Scientist: The target is a Dabb family protein from Oceanispirochaeta, or possibly one domain of it, and the binder is a nanobody.

Target: MIKHVVMWTLKDKTKAEELKKAIDSMKGKISSLTDIECGINYNENADCDLVLISMHKTRQDLDAYQVDPIHKEVGVLIGGSVSSRHAVDFEY

Starting design: QVQLVESGGGLVRTGGSLRLSCAASGSFIYPILHKWYRQAPGLQREWIATIRMNGLIIYASSVEGRFTGSRENEETVYLYLNNLEPEDTAVYYCEVLGLADRKYYWGQGTQVTVSS

The two are predicted to dock like this:
Amino acid sequence: MIKHVVMWTLKDKTKAEELKKAIDSMKGKISSLTDIECGINYNENADCDLVLISMHKTRQDLDAYQVDPIHKEVGVLIGGSVSSRHAVDFEY
Amino acid sequence: QVQLVESGGGLVRTGGSLRLSCAASGSFIYPILHKWYRQAPGLQREWIATIRMNGLIIYASSVEGRFTGSRENEETVYLYLNNLEPEDTAVYYCEVLGLADRKYYWGQGTQVTVSS
């Protein structure tokens, strides 16, 4: 099992709700995506504004998820809105 | 050249309903996403809804359950405004995002005024 964790800072924090809803809307829509959750930071002292946590059965499923057309559409929305990105992929 | 034309605004009493439309025209691209925003005088522009290419629609929490989006075709979308209240008074804007070229386009807006 794979977890894919991505944290972003937003250029405009008022975009957080739209981005969270766009990310959450992928749940159950991509066969290579086992589960997904998006969180909006509540702590004013934290480094990042938004987090994505996705789960995949295999490393190959993570690769397939990242090129899926549904993910690509959400990726365009995210990419226009973020100023930094940090990611960790791990087996569990 | 692209054009976005919003229409359907007007004056309506509290509790009333309106249907807004946004029609994209001109030459361009493959999938486009339509978004709805609104801006009341003296306030920041507020995101209302995003109509995804696959027909999925996401809504701001402030309007979920009262407003409903729909897609007629690749160029034209609607926003149904139900149970309107004076706080919904604003200019409603359509934005289009081209997914391939990442360009953003805006309409001139349509005024919605809700009276008591």

Numbering runs sequentially along each chain, with no antibody scheme. How does the binder sit?

Colleague: Every structure and outcome here is computed, not measured. The binder lies across two helical stretches of the target. Along one, its Lys35, Trp47 and Thr50 gather around target Glu18, while Ile58, Tyr59, Ser61 and Glu64 meet target Lys21. Along the other, its Leu33, Met53 and Leu99 reach target Glu73. Binder Arg52, in CDR2, spans both stretches.

Scientist: What would you expect from the substitution T50S?

Colleague: Much weaker binding, likely. Binder Thr50, in CDR2, hydrogen-bonds to target Glu18, and the variant has no reliable placement on the target. Serine keeps a hydroxyl, so the missing methyl may matter for shape, though the contacts don't settle it.

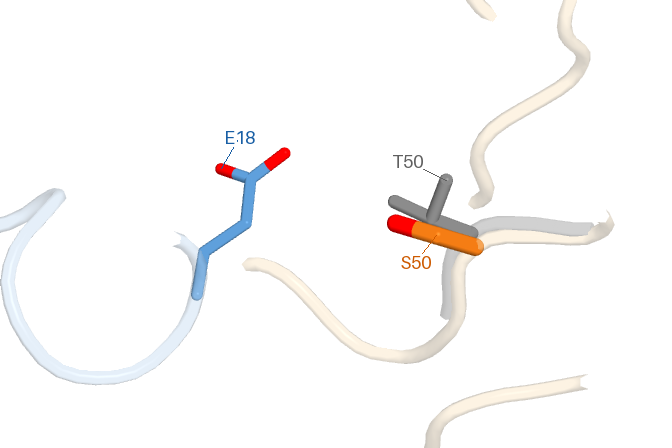
T50S beside target Glu18, with the old side chain gray, the new one orange and target residues blue. Here and below, any dashes link polar atoms that lie close in one sampled model; the text counts only contacts that most of the models share.

Scientist: Does L56G make the binder stickier?

Colleague: No, it is predicted to be far less sticky. Binder Leu56, also in CDR2, rests against target Ser25. Glycine removes that side chain and may loosen the loop, and no convincing complex emerges.

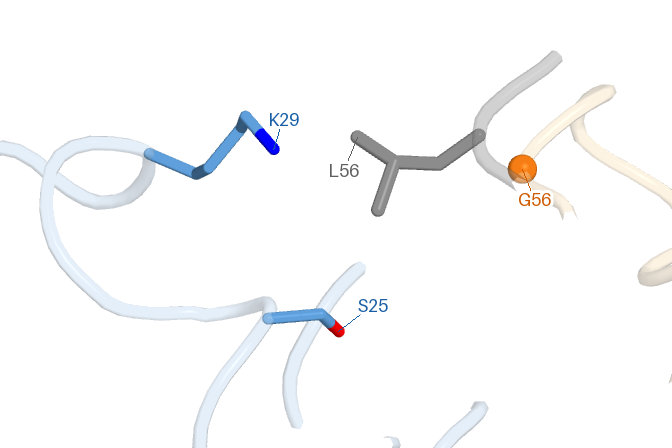
L56G with target Ser25 and Lys29.

Scientist: Does Y59N bring stronger binding than the running best, still the starting design?

Colleague: No, predicted binding weakens sharply, and the docking becomes uncertain. Binder Tyr59 hydrogen-bonds to target Lys21 through its backbone, which asparagine could also do. Perhaps the ring supports the binder's own structure at this end of CDR2.

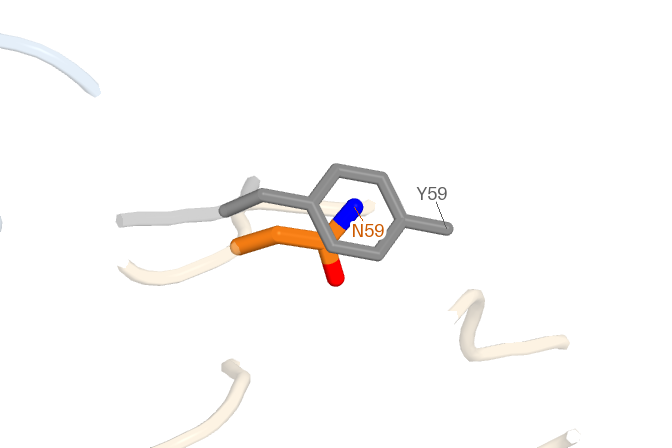
Y59N, with no target residue close enough to be drawn.

Scientist: What should I expect from M53A + L99A?

Colleague: Expect much weaker binding. Binder Met53 makes a backbone hydrogen bond to target Glu73, and Leu99, in CDR3, lies against target Glu73 and Val76. With both trimmed to a methyl group, the binder finds no dependable position. I can't divide the blame between them.

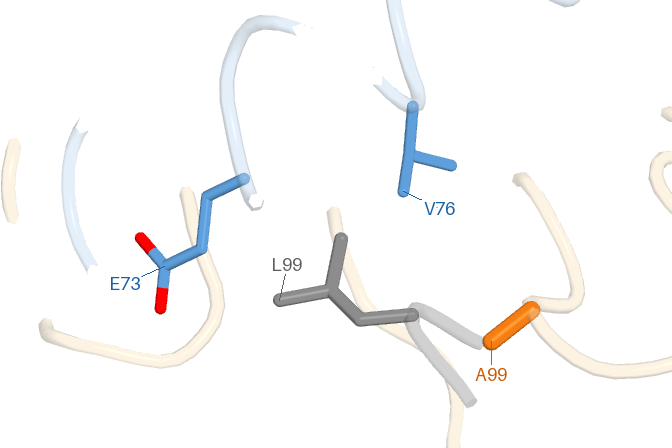
L99A with target Glu73 and Val76.

Scientist: Is the binder stickier with L56Q?

Colleague: No, it is modelled as about equally sticky. Glutamine only grazes target Ser25 and Lys29, where leucine lay against Ser25, so an uncharged side chain of similar size may suffice. Binder Thr50 also loses its hydrogen bond to target Glu18, suggesting that this bond alone doesn't explain T50S.

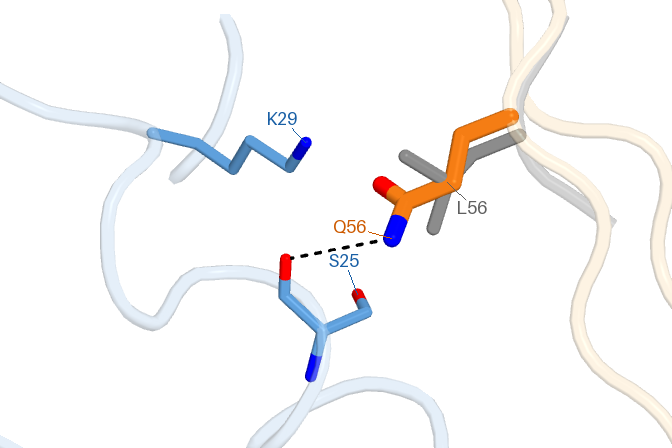
L56Q with target Ser25 and Lys29.

Scientist: Does Y59L + R102Y improve on the running best?

Colleague: No, computed binding falls steeply, leaving no trustworthy arrangement to inspect. Binder Tyr59 had its backbone bond to target Lys21, while Arg102, in CDR3, only brushed target Val76. Losing the ring at 59 would fit the Y59N result, but the new tyrosine could also be responsible.

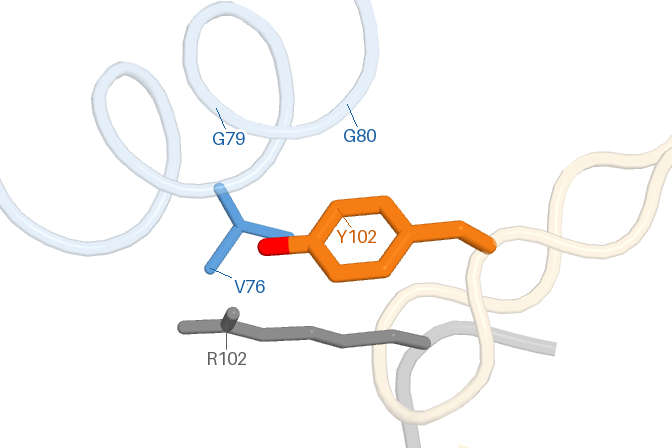
R102Y with target Val76, Gly79 and Gly80.

Scientist: What would you expect of M53F + I58F?

Colleague: Much weaker binding, probably. Binder Met53 bonds through its backbone to target Glu73, and Ile58 nestles against target Lys21 and Ala22. The variant has no settled binding mode. A rigid ring may be hard to accommodate at either position, but neither is tested alone.

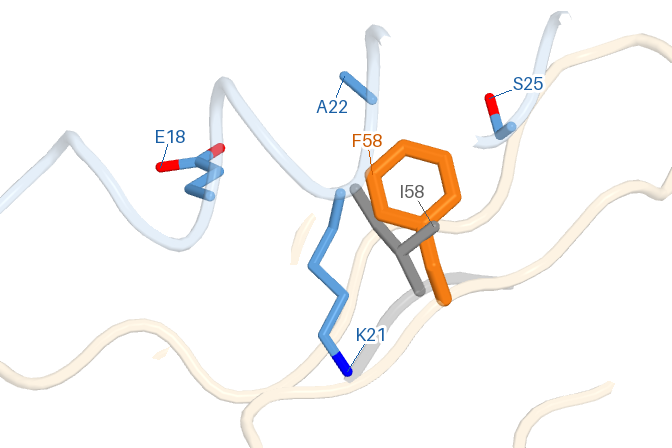
I58F with target Glu18, Lys21, Ala22 and Ser25.

Scientist: Does L56R make it stickier?

Colleague: No, far less sticky in the prediction, with no credible docking. Replacing the leucine on target Ser25 would put a long, positive side chain near target Lys29, so repulsion or crowding is plausible.

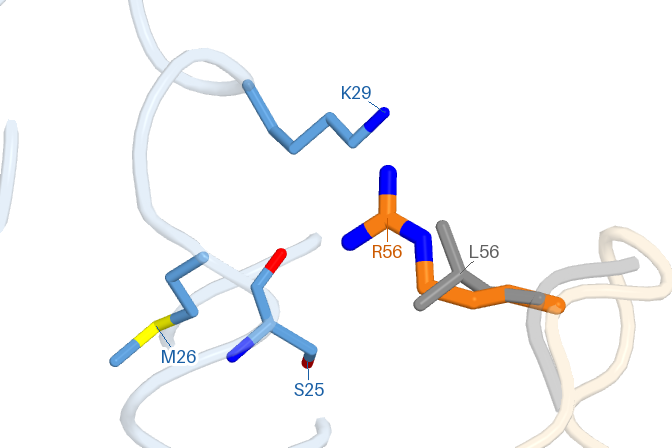
L56R laid onto the earlier design's pose, with target Ser25, Met26 and Lys29.

Scientist: Does R52F bind more strongly than the running best?

Colleague: Yes, predicted binding is much stronger, and this becomes the running best. Binder Arg52 hydrogen-bonded to target Ser25 and formed a salt bridge with Glu73. Phenylalanine gives up both and lies against target Glu73 and Val74. I infer that covering nonpolar surface between the helices is worth more than the charge pair.

The neighbors shift too. Binder Asn54 gains packing and a backbone hydrogen bond with target Glu73, and Ile58 reaches target Glu18. Binder Leu33 leaves Glu73, and Leu99 comes off the target.

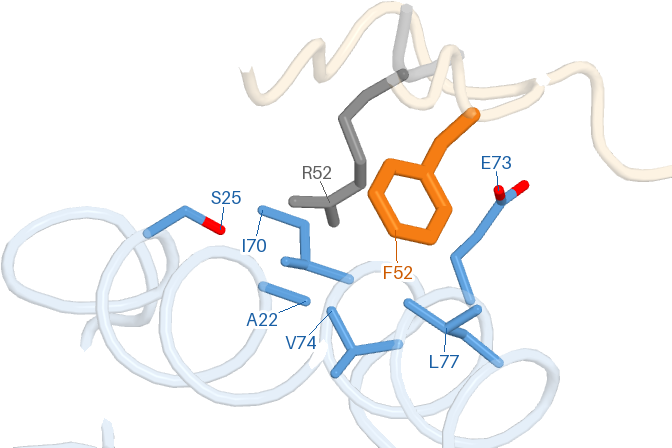
R52F with target Ala22, Ser25, Ile70, Glu73, Val74 and Leu77.

Scientist: On that background, what would you expect from F52L + M53R?

Colleague: Weaker binding, likely. Leucine only skims target Glu73 and Val74, which the ring covered, while Arg53 keeps methionine's backbone bond to Glu73. That points toward leucine being too small, although the arginine may contribute.

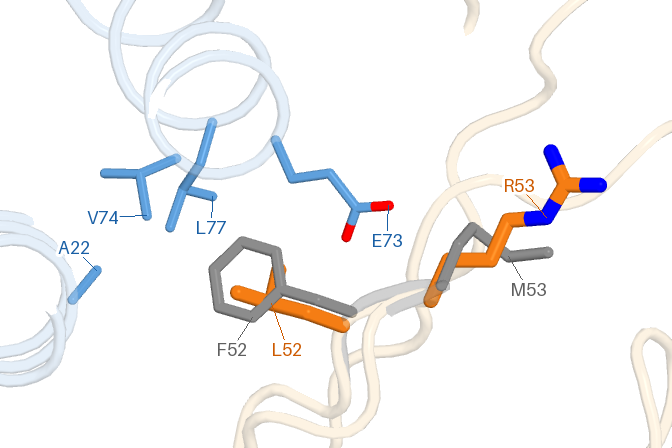
F52L + M53R with target Ala22, Glu73, Val74 and Leu77.

Scientist: Does F52R + L56W give a stickier binder?

Colleague: No, it is computed to be much less sticky. Arg52 restores the salt bridge to target Glu73 but lacks the ring's contact with Val74. Trp56 sits on target Lys29 and Ile70 instead of Ser25. Binder Asn54 loses its hold on Glu73, and Trp47 leaves target Lys21. Undoing R52F could explain much of this, so tryptophan's share is unclear.

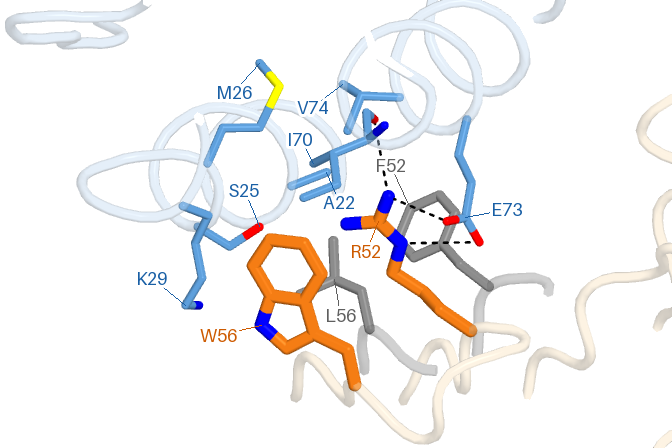
F52R + L56W with target Ala22, Ser25, Met26, Lys29, Ile70, Glu73 and Val74.

Scientist: Does N54S + L99A strengthen binding over the running best?

Colleague: Yes, stronger binding is predicted, and both substitutions are carried forward alongside R52F. In CDR2, Ser54 keeps the backbone bond to target Glu73 and trades asparagine's packing for a side-chain hydrogen bond. A short hydroxyl suits a nearby carboxylate. Position 99 has no lasting target contact before or after, unlike in the starting design. Serine is the more visible explanation, but this variant doesn't isolate it.

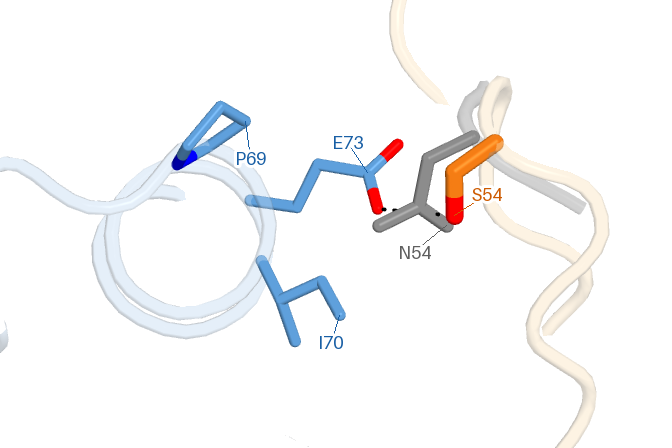
N54S with target Pro69, Ile70 and Glu73.

Scientist: What would you expect with S54G + I58K?

Colleague: Expect far weaker binding, with no reliable placement. Glycine removes the hydroxyl that bonds to target Glu73. Lysine replaces an isoleucine lying on target Glu18, Lys21 and Ala22, potentially crowding a positive charge against Lys21. Either could hurt.

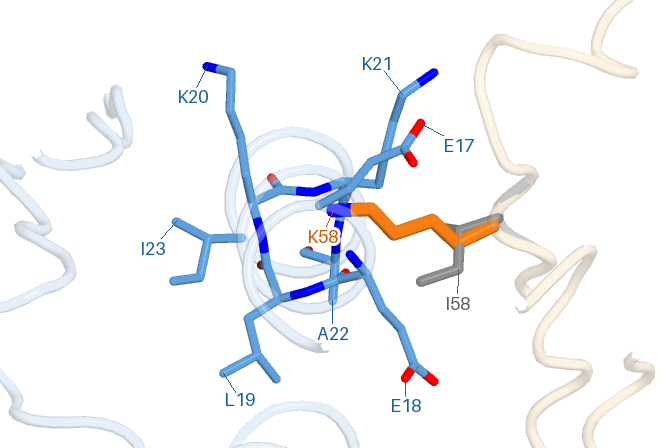
I58K laid onto the earlier design's pose, with target residues Glu17 through Ile23.

Scientist: Does L56I + I58T make the binder stickier?

Colleague: No, about equally sticky as modelled, so the running best stays. Leu56 lay on target Ser25 and Lys29, whereas isoleucine meets Lys29 and Ile70. Thr58 keeps only Lys21 of its predecessor's partners. Binder Trp47 and Thr50 lose their hydrogen bonds to target Glu18, while Phe52 exchanges target Leu77 for Ala22 and Val74. The gains may offset the losses, and both new side chains stay compact and uncharged.

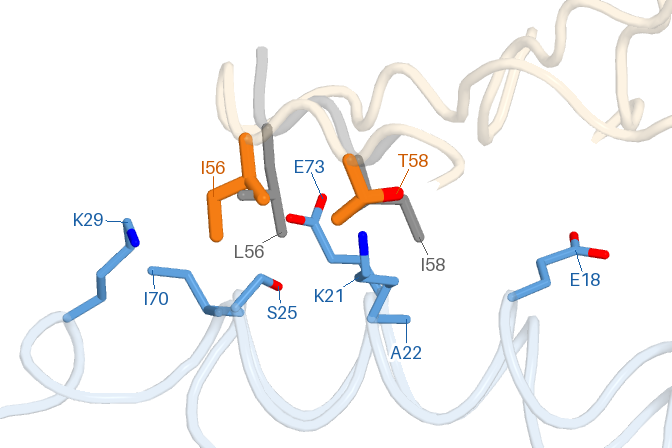
L56I + I58T with target Glu18, Lys21, Ala22, Ser25, Lys29, Ile70 and Glu73.

Scientist: Does S54G + L56D outdo the running best?

Colleague: No, predicted binding weakens. Gly54 retains the backbone bond to target Glu73 but lacks the hydroxyl's bond. Asp56 swaps leucine's packing on target Ser25 and Lys29 for a salt bridge with Lys29, and binder Ile32 gains contact with target Val76. Exposed salt bridges compete with water, so this one may not repay what is lost at the two positions.

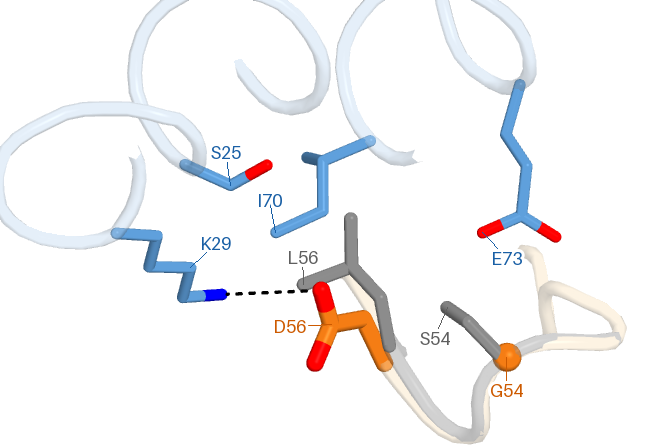
S54G + L56D with target Ser25, Lys29, Ile70 and Glu73.

Scientist: What would you expect from G98L?

Colleague: Expect roughly unchanged binding, so the substitution isn't kept. Neither glycine nor leucine makes a persistent target contact from this CDR3 position, and the added bulk presumably has nothing to grip.

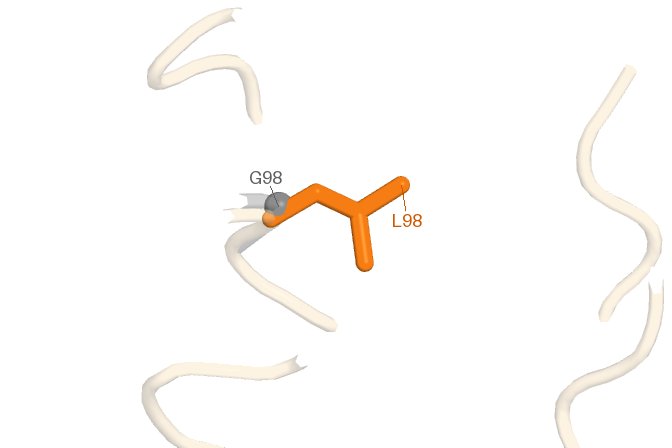
G98L, with no target residue close enough to be drawn.

Scientist: Is it stickier with L56F + L97Y?

Colleague: No, the prediction is less sticky. Phe56 keeps target Ser25 but trades Lys29 for Ile70. In CDR3, Tyr97 presses on target Val76, which leucine only grazed. Meanwhile binder Trp47 loses its hydrogen bond to target Glu18. Either ring might disturb the fit elsewhere.

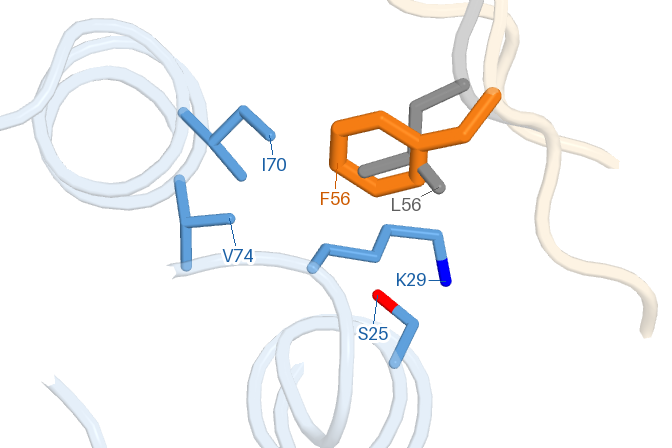
L56F with target Ser25, Lys29, Ile70 and Val74.

Scientist: Does L56Y bring stronger binding than the running best?

Colleague: No, computed binding is weaker. Tyrosine keeps leucine's packing on target Ser25 and Lys29 and adds hydrogen bonds to both, including the Ser25 backbone. However, framework Ser61 of the binder loses a hydrogen bond to target Glu17. The local contacts don't explain the decline, though a large ring may shift how the binder sits.

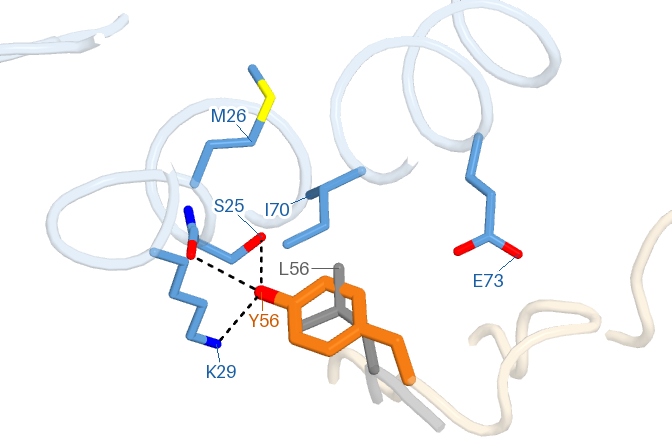
L56Y with target Ser25, Met26, Lys29, Ile70 and Glu73.

Scientist: Which design comes out best overall?

Colleague: The one carrying R52F + N54S + L99A. Its interface is modelled with confidence, and its predicted binding is much stronger than the starting design's.

Final design: QVQLVESGGGLVRTGGSLRLSCAASGSFIYPILHKWYRQAPGLQREWIATIFMSGLIIYASSVEGRFTGSRENEETVYLYLNNLEPEDTAVYYCEVLGAADRKYYWGQGTQVTVSS

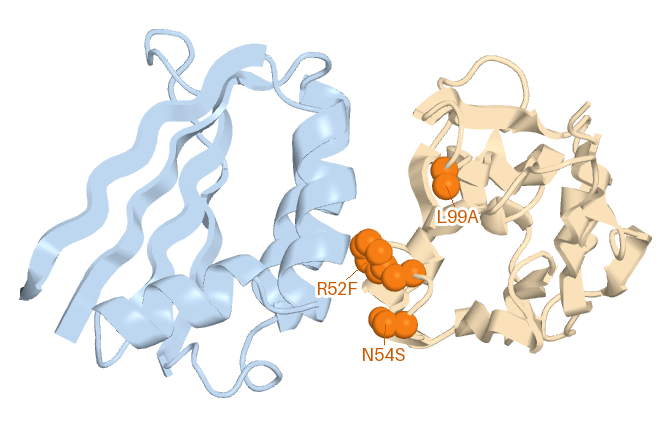
The whole final complex, with the target pale blue, the binder pale orange and side chains that differ from the start as orange spheres.

Scientist: So what does this target want from a binder?

Colleague: The predictions favor an interface carried by CDR2 and the nearby framework. The clearest preference is phenylalanine at binder position 52, against target Glu73 and Leu77, with binder Leu33 also on Leu77. Beside it, the backbones of 53 and 54 bond to Glu73, and serine at 54 adds a hydroxyl that appears useful.

Position 56 suits a medium-sized, uncharged side chain near target Ser25 and Lys29, with leucine matched by glutamine and, alongside I58T, by isoleucine. Position 58 seems to want a compact, uncharged residue against target Lys21. The predictions also favor keeping Thr50 and Tyr59. Binder Lys35 and Trp47 engage target Glu18, and Ser61 and Glu64 engage target Lys21, though no variant tests them. CDR3 offers little direct contact in the final design.

They argue against arginine at 52 and against glycine, arginine or tyrosine at 56. Aspartate and other rings at 56, glycine at 54, and lysine or phenylalanine at 58 are also suspect, although each appears only in combination. An added salt bridge or hydrogen bond is not enough by itself to raise predicted binding.